# Minibinder variants against a bacterial SRPBCC family protein

Target, an SRPBCC family protein: MPTTITVVRSMAFPRQVVWERLADIASHASWMKEATSIEFMTSQHTGVGTIVDVPTRVGPFATTDRIEFTAWNEPSDLAVRHSGVVSGTGTFMLDEMGPSLTTVTWQESIGLAHRLGGRLGELLARPIITRIWERNLRDLETQIATNHGTLPA

Starting minibinder: QMSEEDKEFKKVAEKALRLAEKAAKKYGIKISPEIVAIAAVTALIFYEHDMDDEDLEESLDQVLKILKEEEEEQ

Predicted complex (target, then binder):
Amino acid sequence: MPTTITVVRSMAFPRQVVWERLADIASHASWMKEATSIEFMTSQHTGVGTIVDVPTRVGPFATTDRIEFTAWNEPSDLAVRHSGVVSGTGTFMLDEMGPSLTTVTWQESIGLAHRLGGRLGELLARPIITRIWERNLRDLETQIATNHGTLPA
Amino acid sequence: QMSEEDKEFKKVAEKALRLAEKAAKKYGIKISPEIVAIAAVTALIFYEHDMDDEDLEESLDQVLKILKEEEEEQ
């Protein structure tokens, strides 16, 4: 029974600028604090078929999340498949709301292993993980702002 | 005897427990060892992710809301 988590953030940057940071997969560990590193399993680092192992820690829980990119549509969306202890699918969608305004929607439909307390544990994890991922998107925006200057007028 | 990191974590853990107690009172749930464990795990996660107090409060409020909803289903 997968748990669906959706987080949304509007960023005061052109869609291509947001895409370029998001598509830099190696940089994901710098704004996803639960990810300790990004380990490429394929020689390609972009595009469909790219596979990474992401050692992940959330509190006392640690696992390696294997992620395969299944869609790569610059500058609008990425899709992934998770395999292992975390399983399911995910998307990042970038909607151009103006020349310097992009809405990022990050949605994951994932199942967790029963050692998190089964269905009740998954239900209870949802609000905690949602806040973590909201923080991750705030950190992504901050990194974009640091690299590309302040918000446009 | 406590390191500076241990003192900082203890502050987050104490706050998490207070927020969990506040949410439990709000939703009419008795404090239990399970709620204390939830508060401790949430505190650890939020300390490690450098999350702010508003995120911590909202997360614990939603967790206790879910627990209340599960009680009513029983």

All structures and binding effects here were computed from modelled complexes, not measured.

## Binder helix 2 and the following loop

The first variant, M51W, changed a binder loop methionine that lay against target Arg131 and Arg135. Predicted binding was weaker, so the starting sequence remained the working design. The variant could not be placed reliably on the target; a rigid indole may fit beside these arginines less easily than flexible methionine.

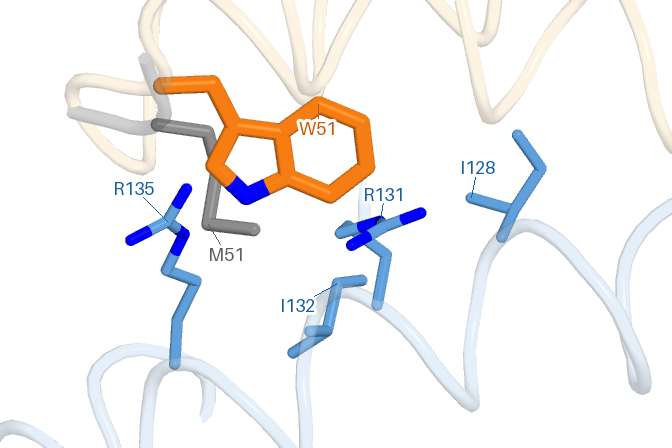
M51W near target Arg131 and Arg135, with the old side chain gray, the new one orange and target residues blue. Only one of the repeated predictions is pictured each time, with dashes for its possible hydrogen bonds; the text follows the consensus of the predictions, so the two can differ.

E48D shortened a helix 2 glutamate that formed a salt bridge with Arg57 on a target strand. Computed binding was about the same, and the change was not kept. Asp48 only grazed target Gly59, suggesting that the exchange cost little because the bridge had contributed little.

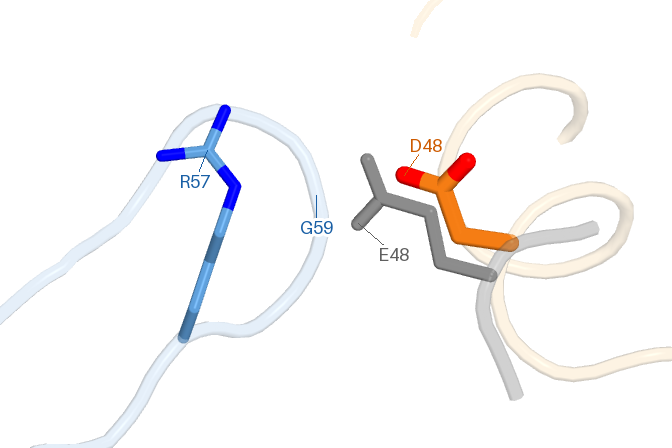
E48D with target Arg57 and Gly59.

L44M replaced a helix 2 leucine resting on Gly59 in a target loop. There was no clear predicted gain or loss, and leucine stayed. Met44 reached both Gly59 and Pro60, while binder Glu70 left target Leu120. Either nonpolar side chain seemed adequate to cover this loop.

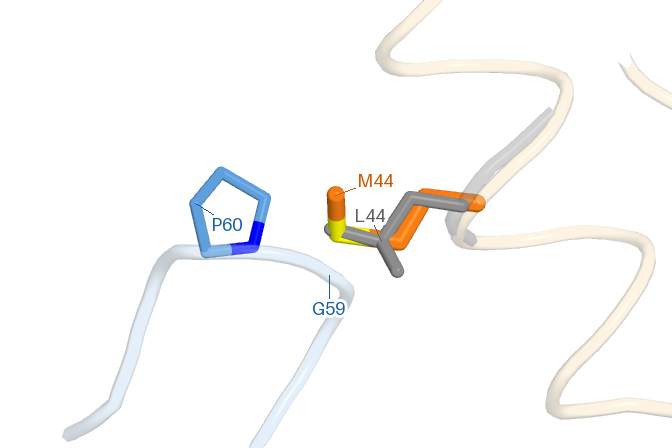
L44M beside target Gly59 and Pro60.

## Binder helix 3 along the target helix

A37R and S59V came together. Binder Ala37, in helix 2, had no consistent target contact, and Ser59, in helix 3, only brushed target Pro127, Ile128 and Arg131. The variant was a better predicted binder and became the working design. Val59 settled against Pro127 and Ile128, while Arg37 found no lasting partner. Elsewhere, binder Glu34 gained a salt bridge to target Arg119, and binder Val41 replaced Ile66 and Leu67 against target Leu124. Valine plausibly suited the nonpolar patch better than serine, although neither change was tested alone.

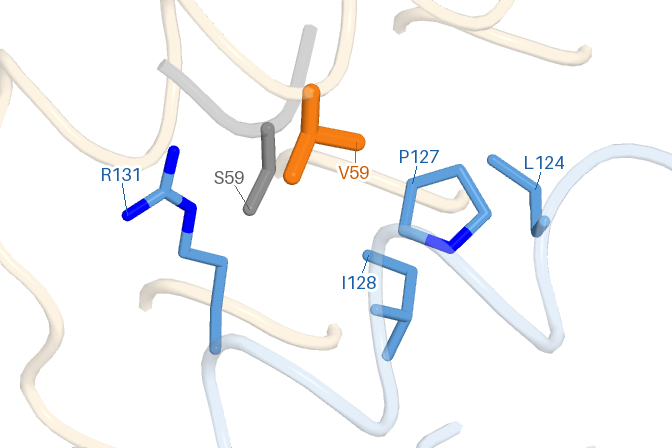
S59V facing target Pro127, Ile128 and Arg131.

D55E lengthened a helix 3 aspartate that lay against target Arg131 and paired with its charge. Predicted binding hardly moved, and Asp55 was retained. Glu55 paired with target Arg135 instead, apparently an even trade of salt bridges.

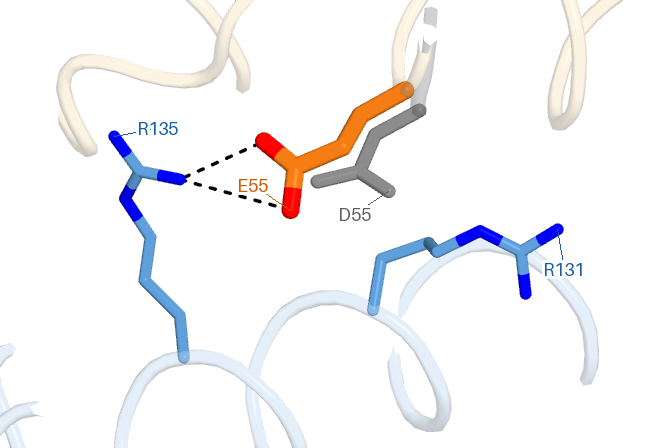
D55E with target Arg131 and Arg135.

V63H replaced a helix 3 valine that touched target Leu123. Computed binding went up sharply, and this became the working design. His63 hydrogen-bonded to the backbone of target Leu124 and nestled against Leu124, Pro127 and Ile128. Binder Ile38 and Leu67 gained contacts with target Leu124 and Leu120, respectively, while the bridge to Arg119 disappeared. The imidazole probably helped by covering nonpolar surface while also offering the backbone a polar partner.

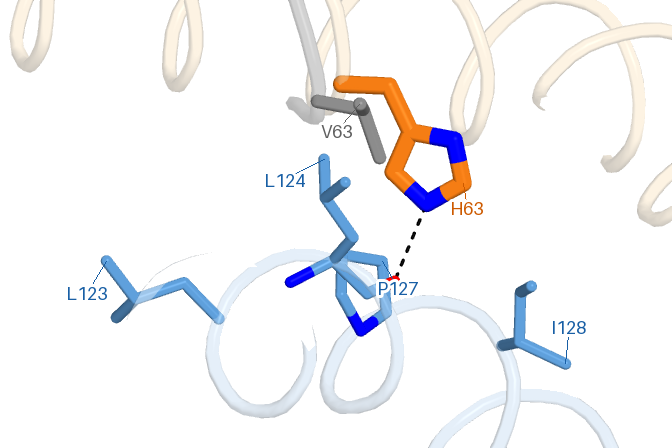
V63H among target Leu123, Leu124, Pro127 and Ile128.

V59E and I66Y were paired in helix 3, where Val59 now touched target Pro127 and Arg131, and Ile66 touched Leu123 and Leu124. The result was a large predicted loss, and both were dropped. No dependable model of the complex emerged. A charge near the nonpolar patch, a bulky ring near the leucines, or both could have been responsible.

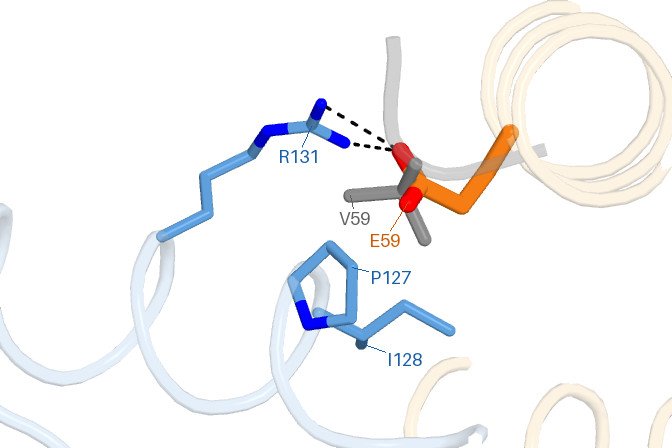
V59E near target Pro127, Ile128 and Arg131.

I66M changed only the binder isoleucine lying on target Leu123 and Leu124. This variant was expected to be a much weaker binder and was set aside. Its position on the target was uncertain, but the result suggested that isoleucine's compact, branched shape mattered beyond simply being hydrophobic.

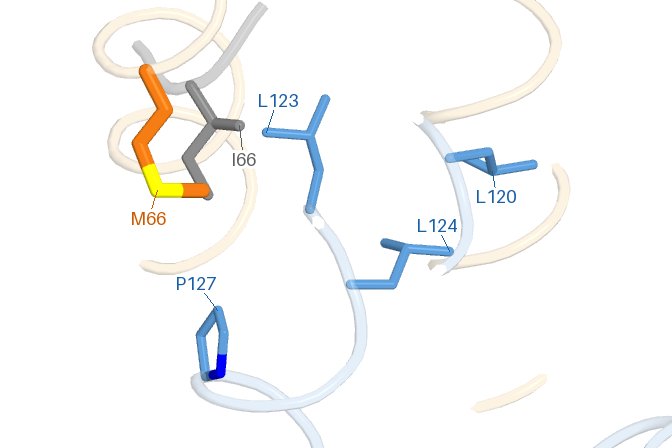
I66M with target Leu120, Leu123, Leu124 and Pro127.

Q62F put an aromatic ring in place of the helix 3 glutamine resting on target Pro127. Computed binding fell steeply, so Gln62 stayed. With no trustworthy bound arrangement, contacts could not explain the drop. Phenylalanine may have been too bulky or rigid for the space between the helices.

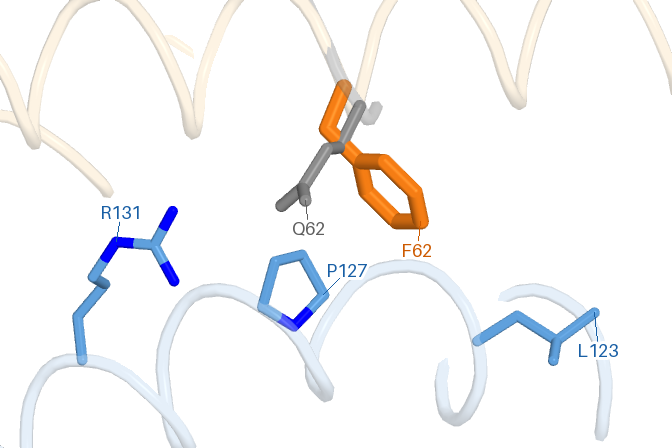
Q62F beside target Leu123, Pro127 and Arg131.

## The end of binder helix 2

H49L changed the last residue of helix 2, which touched target Lys33 and Ile132 and made a backbone hydrogen bond to Arg135. Predicted binding was stronger, and the change joined the working design. Leu49 lacked that hydrogen bond but contacted target Lys33, Glu34 and Ile132. Nearby, binder Met51 gained contact with target Arg135, and binder Asp52 and Asp55 formed salt bridges with Arg138. Leucine likely matched Ile132 and the hydrocarbon stem of Lys33 better, perhaps also helping to seat the binder loop.

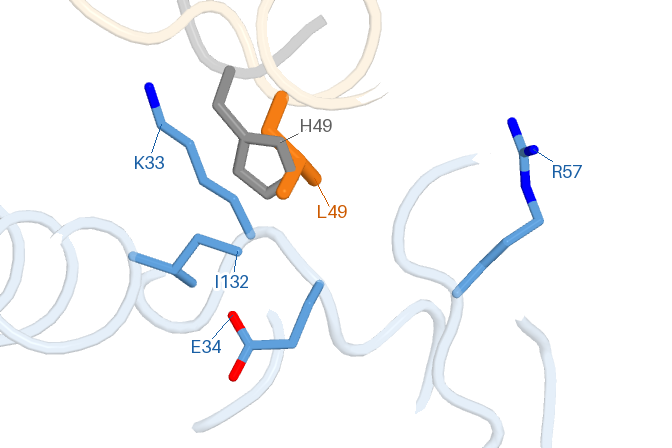
H49L among target Lys33, Glu34 and Ile132.

L49P then replaced that leucine, set among target Lys33, Glu34 and Ile132. It made a far poorer predicted binder, and leucine was kept. The modelling gave no convincing complex. Proline has less reach and no backbone amide hydrogen, so it may have both removed packing and distorted the helix end.

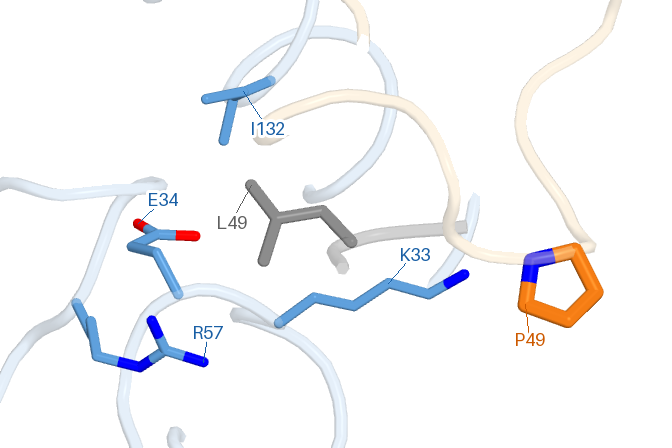
L49P laid onto the earlier design's pose, near target Lys33, Glu34 and Ile132.

## The nonpolar face of binder helices 2 and 3

V59Y enlarged the binder valine that sat against target Pro127, Ile128 and Arg131. Predicted binding was much weaker, and Val59 remained. The new contacts could not be established, but tyrosine probably needed more room than the closely spaced helices allowed.

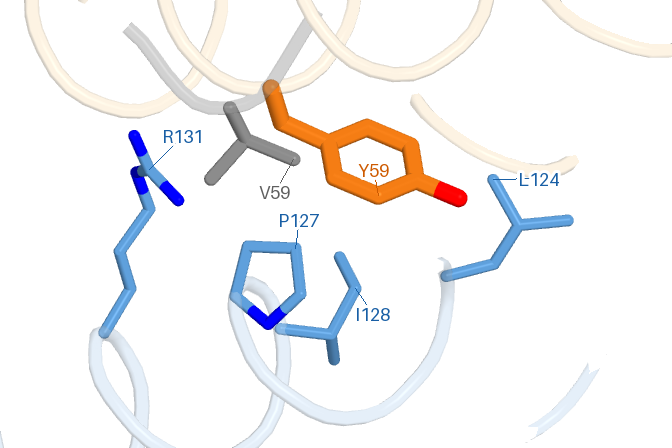
V59Y facing target Pro127, Ile128 and Arg131.

I38W replaced a helix 2 isoleucine touching target Leu124. Computed binding stayed roughly level, and the change was not adopted. Trp38 spread over target Gly121, Leu124 and Ile128. Other packing shifted, and binder Asp52 lost its bridge to target Arg138. The site seemed to have room for a large ring, with gains and losses perhaps cancelling.

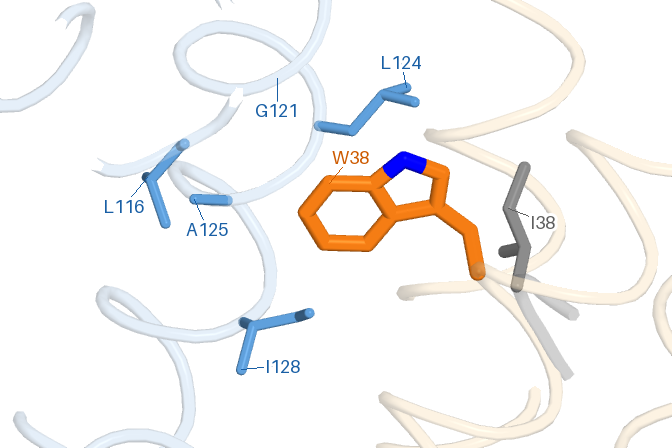
I38W with target Gly121, Leu124 and Ile128.

I66F altered the binder isoleucine that by now spanned target Leu123, Leu124 and Pro127. A large predicted loss followed, leaving the working design unchanged. Phe66 reached only Leu123, binder Val59 lost contact with target Arg131, and binder Asp55 lost its bridge to Arg138. As with methionine, a hydrophobic side chain of another shape apparently could not reproduce isoleucine's fit.

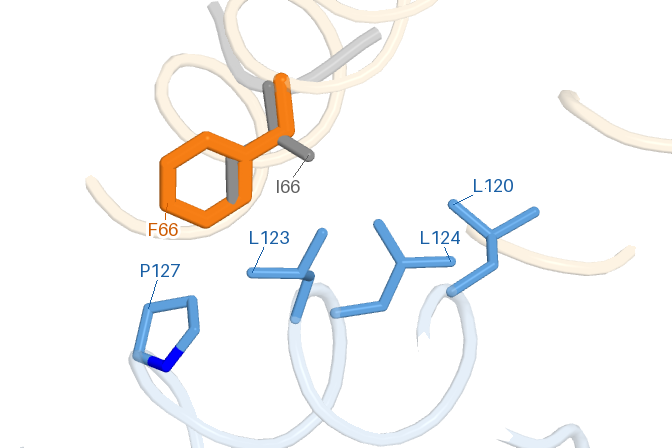
I66F beside target Leu123, Leu124 and Pro127.

I45M and H63W were combined. Binder Ile45, in helix 2, touched target Val58 and Ile128, while His63 lay on Leu124, Pro127 and Ile128 and bonded to the Leu124 backbone. Computed binding went down sharply, and neither was kept. Met45 extended its reach to target Gly59, Pro60 and Phe61. Trp63 bonded to the backbone of target Leu120 instead and rested on Leu123 and Leu124, leaving Pro127 and Ile128. The larger reach of these side chains may have shifted the binder's seating, but their effects could not be separated.

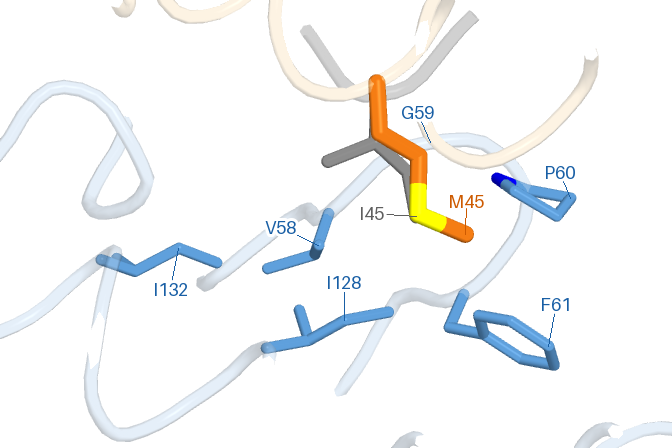
I45M among target Val58, Gly59, Pro60, Phe61 and Ile128.

I45D and E58Y changed the same binder isoleucine, between target Val58 and Ile128, and a helix 3 glutamate salt-bridged to target Arg131. The pair was expected to bind far more weakly and was discarded. No reliable placement was found. Burying a charge, giving up the salt bridge, or both might account for the loss.

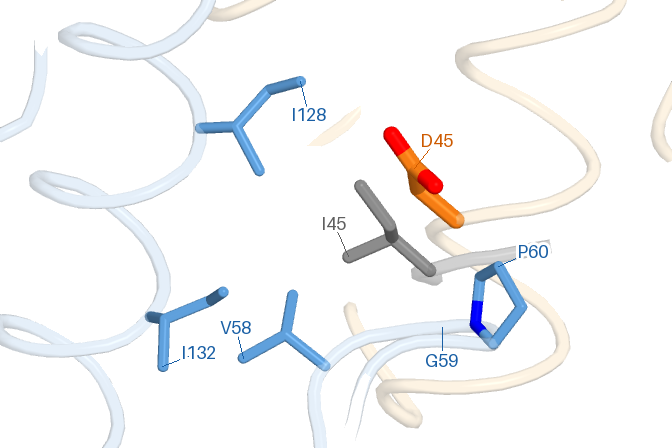
I45D near target Val58, Ile128 and Ile132.

## The whole interface

The best design carried A37R, H49L, S59V and V63H. It was expected to be a much stronger binder than the start, and its interface was modelled with confidence.

Final sequence: QMSEEDKEFKKVAEKALRLAEKAAKKYGIKISPEIVRIAAVTALIFYELDMDDEDLEEVLDQHLKILKEEEEEQ

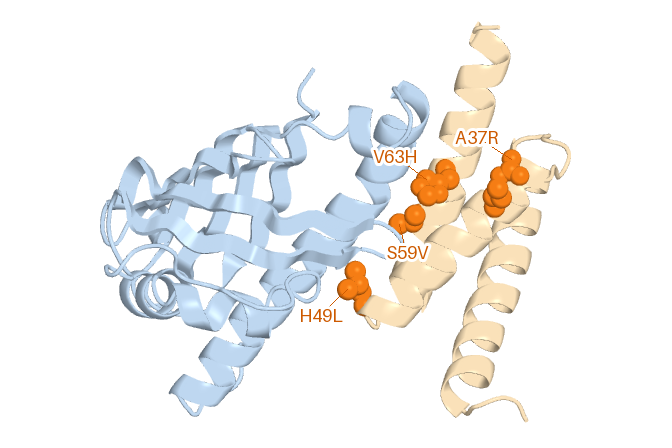
The final complex, with the target pale blue, the binder pale orange and side chains that differ from the start as orange spheres.

The predictions favored a closely fitted, mostly nonpolar face against target Leu123, Leu124, Pro127 and Ile128. On binder helix 3, that meant a small hydrophobic residue at 59, glutamine at 62, branched isoleucine at 66, and histidine at 63 to combine packing with a hydrogen bond to the target backbone. On helix 2, they favored aliphatic side chains: Ile45 between target Val58 and Ile128, and Leu49 against Lys33 and Ile132. Beside this face, flexible Met51 and acidic Asp52, Asp55 and Glu58 of the binder met the target's cluster of Arg131, Arg135 and Arg138.

Binder positions 38, 44, 48 and 55 tolerated the changes tried without predicted benefit. The predictions disfavored the aromatic replacements at 51, 59, 62 and 66, methionine at 66 and proline at 49. Acids at 45 or 59, methionine at 45, tyrosine at 58 and tryptophan at 63 also warranted caution, although each was seen only alongside another change.